# Mutating a minibinder against the phage XkdN-like protein

The binder covers a mostly helical surface of the phage XkdN-like protein from Eubacteriales, where a hydrophobic patch is bordered by acidic side chains. It is a 78-residue minibinder that meets this surface mainly through its first two helices.

Target sequence: MENKIRIASGVKKIEVNDEGEFISLPVADDNFVVRFYRLMDGIGERAKEIGSEIPEDITGKIEAVEKVVAVEKETKREVDELFGDGTCRKVFGDILPSMDLFVEFFGSLLPFFEEYKQDRMRRMGKYGAERTGSSL

Starting binder sequence: DYFLRFILRAARRLLRSYRSGSSGRSKSTYQGQAEFIMWLFGKYKDANADAELSEEDKENVKELVSLIEILIEALFNN

Every structure and binding outcome here is a computed prediction, not a measurement. Each mutant is made from the running best, initially the starting design, and its mutations carry forward only if it is predicted to bind better.

## D1E+Y2S

D1E+Y2S, at the binder's N-terminus, is predicted to be deleterious. Ser2 keeps the backbone hydrogen bond to target Gly51 but loses the tyrosine's contacts with target Ala47, Ile50, Val68 and Met99. Glu1 loses a backbone hydrogen bond to target Ser52, so either mutation could be responsible.

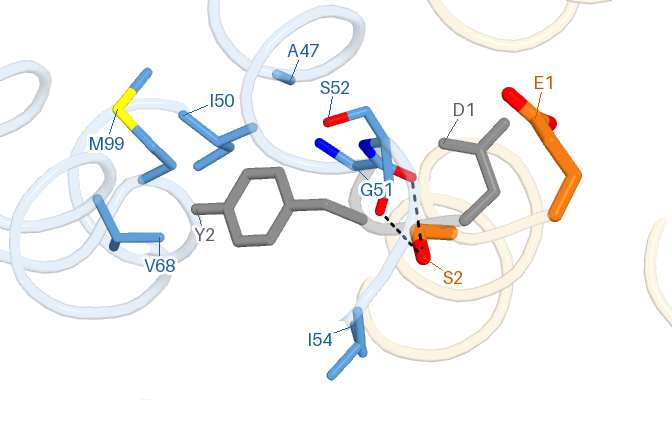
D1E+Y2S near target Ile50, Gly51 and Ser52, with old side chains gray, new ones orange and target residues blue. Throughout, dashed lines are the polar contacts of just the one model drawn; only those that persist from model to model count as bonds in the text.

## D1N

The D1N mutant is expected to be a weaker binder. Asn1 only grazes target Gly51 and Ser52, without Asp1's hydrogen bond, and binder Tyr2 loses target Met99. Aspartate may help position the start of helix 1.

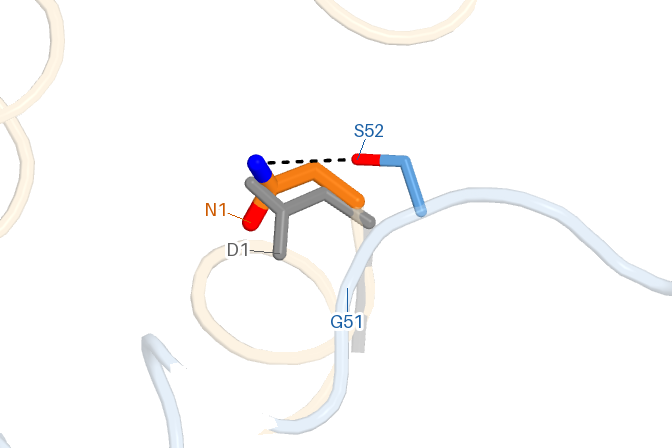
D1N beside target Gly51 and Ser52.

## R13Y

R13Y, in helix 1, is predicted to be strongly deleterious. Arg13 forms salt bridges with target Asp100 and Glu104, whereas tyrosine merely rests against Glu104. A neutral ring is probably a poor partner for this acidic edge.

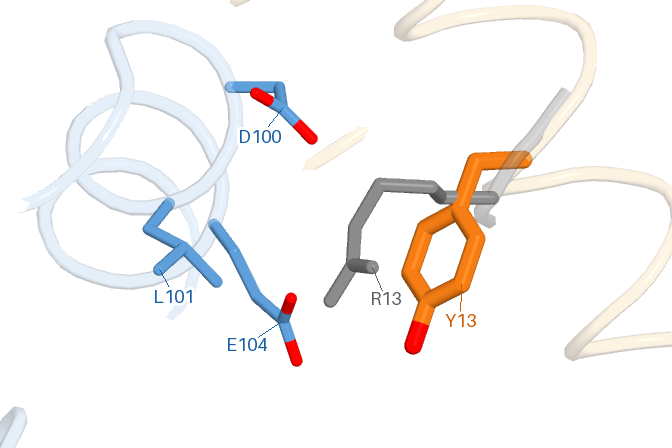
R13Y beside target Asp100, Leu101 and Glu104.

## Q33M

With Q33M in helix 2, the design is predicted to bind worse. Methionine keeps contact with target Glu104 and Gly107 and adds Ser108, but cannot make glutamine's hydrogen bond to the Glu104 backbone. The extra packing apparently does not compensate.

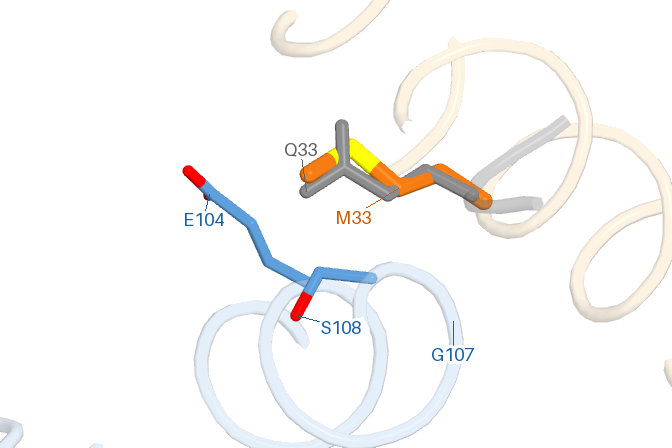
Q33M beside target Glu104, Gly107 and Ser108.

## Y2W+A47R

Y2W+A47R is expected to give a much weaker binder. Trp2 still touches target Ala47, Ile50 and Val68 but loses Met99 and the Gly51 hydrogen bond. Binder Arg47, in helix 2, gains a hydrogen bond to the backbone of target Lys48. The bulkier ring may unseat helix 1, though its effect is not isolated.

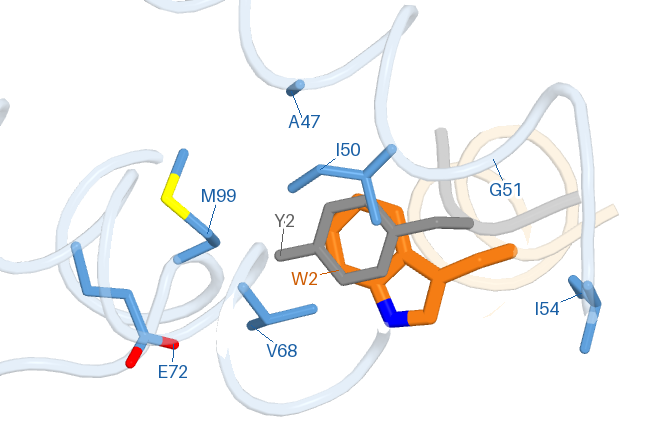
Y2W among target Ala47, Ile50, Val68 and Met99.

## Q33R+F36H

The helix 2 mutant Q33R+F36H is predicted to bind much worse. It cannot be placed reliably on the target, so its contacts are unknown. Phe36 normally nestles among target Met40, Ile43, Val103, Phe106 and Gly107, a nonpolar site that plausibly disfavors the more polar histidine.

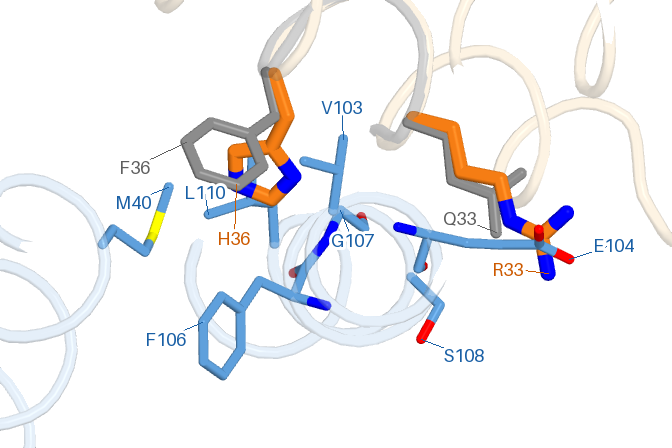
Q33R+F36H laid onto the earlier design's pose, near target Met40, Val103, Glu104 and Phe106.

## F36I+I37V

F36I+I37V is predicted to be strongly deleterious. Ile36 reaches target Leu110 but loses Ile43 and Gly107, while binder position 37 only brushes target Val103 with either side chain. This suggests, without proving, that a branched side chain fills the site less well than the phenyl ring.

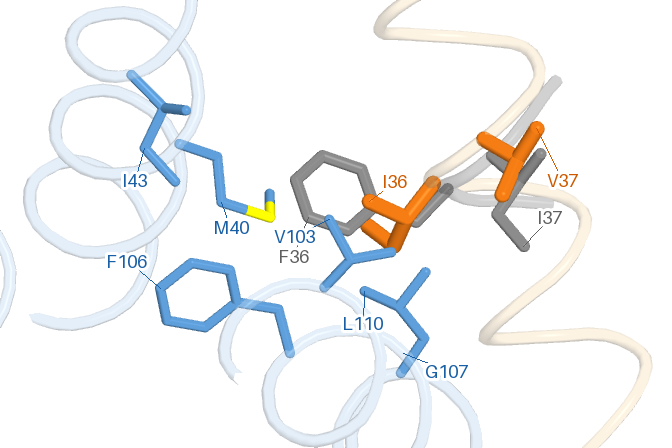
F36I+I37V near target Met40, Ile43, Val103 and Leu110.

## G32V+Q33H

G32V+Q33H is expected to weaken binding. Val32 extends from helix 2 to target Leu110, Pro111 and Glu114, a region where glycine makes little contact. His33, however, lacks the hydrogen bond to target Glu104, and binder Tyr2 and Arg13 lose their bonds to target Gly51 and Asp100, respectively. These losses may outweigh the gain.

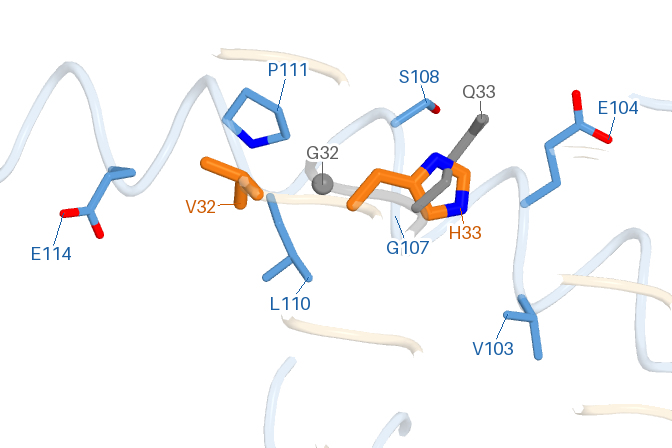
G32V+Q33H near target Glu104, Gly107, Leu110 and Pro111.

## S28L+G32L

The S28L+G32L mutant is predicted to bind much worse. Leu32 also reaches target Leu110, Pro111 and Glu114, but Leu28 gives up serine's contact with Pro111. Binder Thr29 and Gln33 lose their packing against target Ser108 and Glu104, so added bulk may shift this end of helix 2.

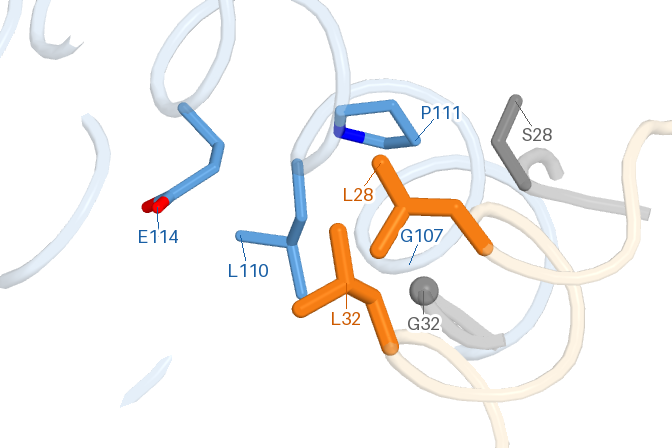
S28L+G32L near target Leu110, Pro111 and Glu114.

## R13F

R13F is expected to make a much weaker binder. Phe13 has no lasting target contact, and the salt bridges to target Asp100 and Glu104 disappear. Together with R13Y, this points to a preference for positive charge here.

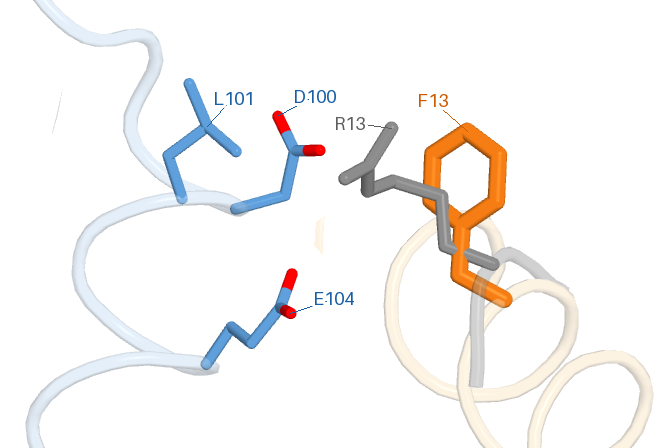
R13F beside target Asp100, Leu101 and Glu104.

## F3I+R13K

F3I+R13K, both in helix 1, is predicted to be strongly deleterious. Ile3 retains target Gly44 and Ala47 but loses Lys48. Lys13 preserves arginine's salt bridges, although binder Arg25 loses its own to target Glu104. Charge at position 13 thus seems insufficient to protect the interface, and the cost could come from either mutation.

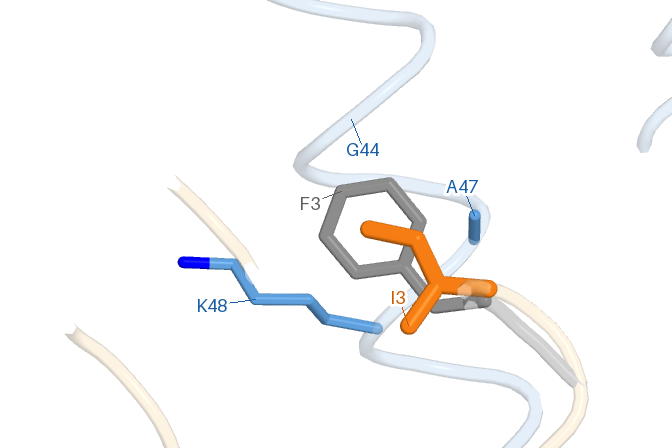
F3I beside target Gly44, Ala47 and Lys48.

## Y2L+R9V

With Y2L+R9V, the design is predicted to bind much worse. Leu2 touches target Ile50 and Ile54, abandoning Ala47, Val68, Met99 and the Gly51 hydrogen bond. Further along helix 1, Val9 cannot replace arginine's salt bridge to target Asp100. Both losses probably contribute.

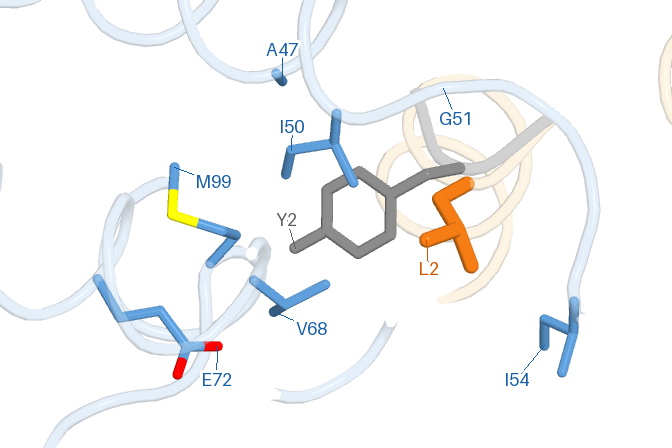
Y2L among target Ile50, Ile54, Val68 and Met99.

## W39Y

W39Y, in helix 2, is predicted to be beneficial and becomes the running best. Trp39 lies against target Met40 and Asp41, and tyrosine trades that packing for a hydrogen bond to Asp41. A ring tipped with a hydroxyl appears to suit this acidic rim.

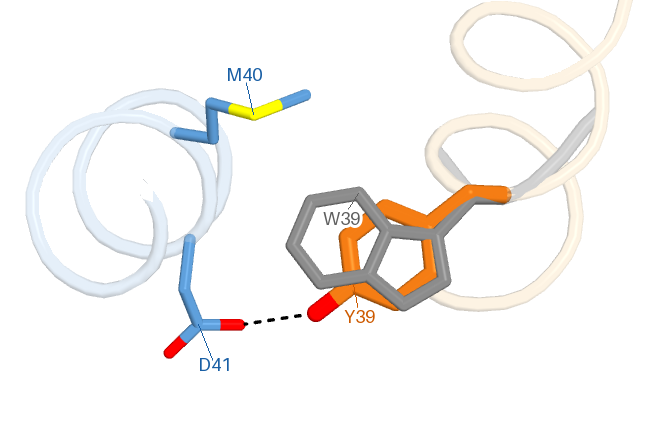
W39Y beside target Met40 and Asp41.

## D1E+Q33N

D1E+Q33N is predicted to bind worse than the running best, which now carries Tyr39. Glu1 touches target Gly51 and Ser52 but loses the hydrogen bond to Ser52. The shorter Asn33 hydrogen-bonds to target Ser108 instead of the Glu104 backbone. The two effects cannot be separated.

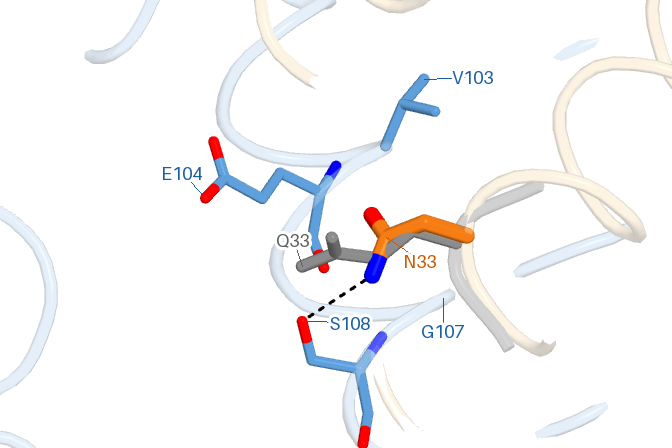
Q33N beside target Glu104, Gly107 and Ser108.

## Y39R

The Y39R mutant is expected to be a much weaker binder. Despite its charge, Arg39 forms no salt bridge with target Asp41 and only skims Met40. Tyrosine's hydrogen bond is gone, and binder Ala10 loses target Asp100 and Val103. A rigid ring may sit here more readily than a flexible chain.

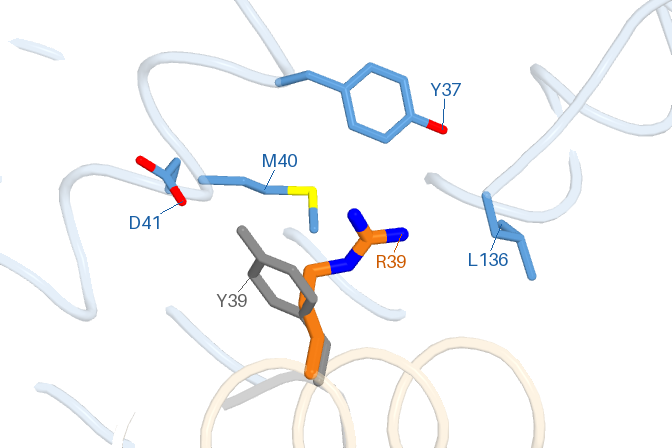
Y39R near target Tyr37, Met40 and Asp41.

## F6M+T29I

F6M+T29I is predicted to be beneficial, and both mutations join W39Y in the running best. In helix 1, Met6 keeps phenylalanine's contacts with target Ile43, Ala47, Met99 and Val103 and adds Asp100. In helix 2, Ile29 meets target Ser108, as threonine does.

Nearby, binder Arg13 gains target Leu101 but loses its Asp100 salt bridge, and binder Gln33 hydrogen-bonds to target Ser108 in place of Glu104. Flexible methionine may let the helices settle more comfortably, but neither mutation can be credited alone.

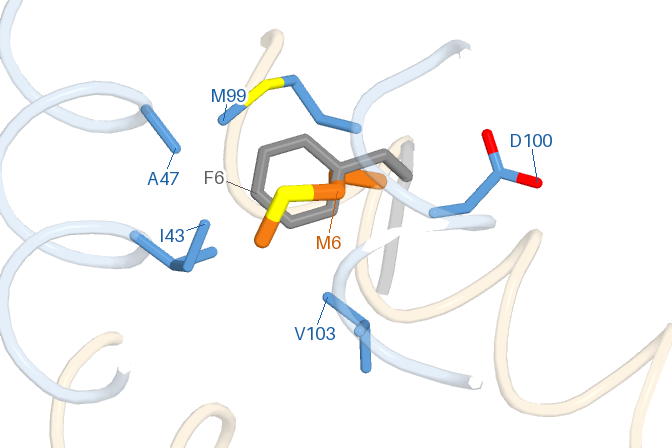
F6M among target Ile43, Ala47, Met99, Asp100 and Val103.

## F6M+T29I+W39Y

The overall best design carries F6M+T29I+W39Y and is predicted to bind much better than the start, with a confidently modeled interface.

Final binder sequence: DYFLRMILRAARRLLRSYRSGSSGRSKSIYQGQAEFIMYLFGKYKDANADAELSEEDKENVKELVSLIEILIEALFNN

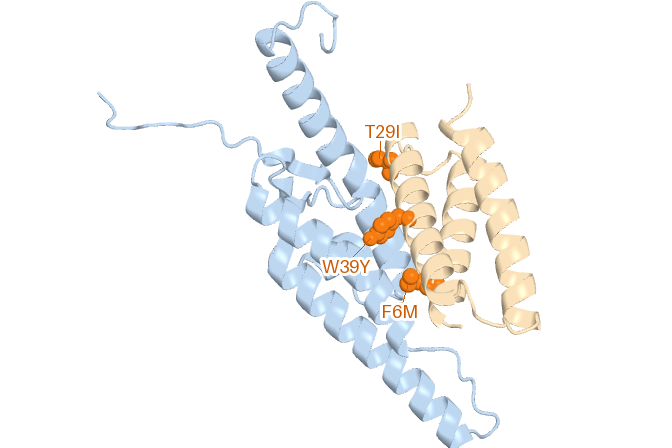
The final complex, with the target pale blue, the binder pale orange and the F6M+T29I+W39Y side chains as orange spheres.

## What this target wants from a binder

The predictions favor a hydrophobic center built from binder Tyr2, Phe3, Met6 and Phe36, covering the target around Ile43, Ala47, Met99 and Val103. They favor keeping the original rings at positions 2, 3 and 36 and pairing Met6 with Ile29, although all this evidence comes from double mutants.

Around that center, they favor binder Arg9 facing target Asp100, and binder Arg13 and Arg25 facing target Glu104. Hydrogen-bonding side chains complete the rim, with binder Tyr39 at target Asp41 and binder Gln33 near target Ser108. Asp1 is preferred to asparagine, though it is not among the final contacts.

The predictions disfavor aromatic residues at binder position 13, arginine at 39 and methionine at 33. Less certainly, they disfavor added bulk at Gly32, where new packing comes with the loss of existing contacts.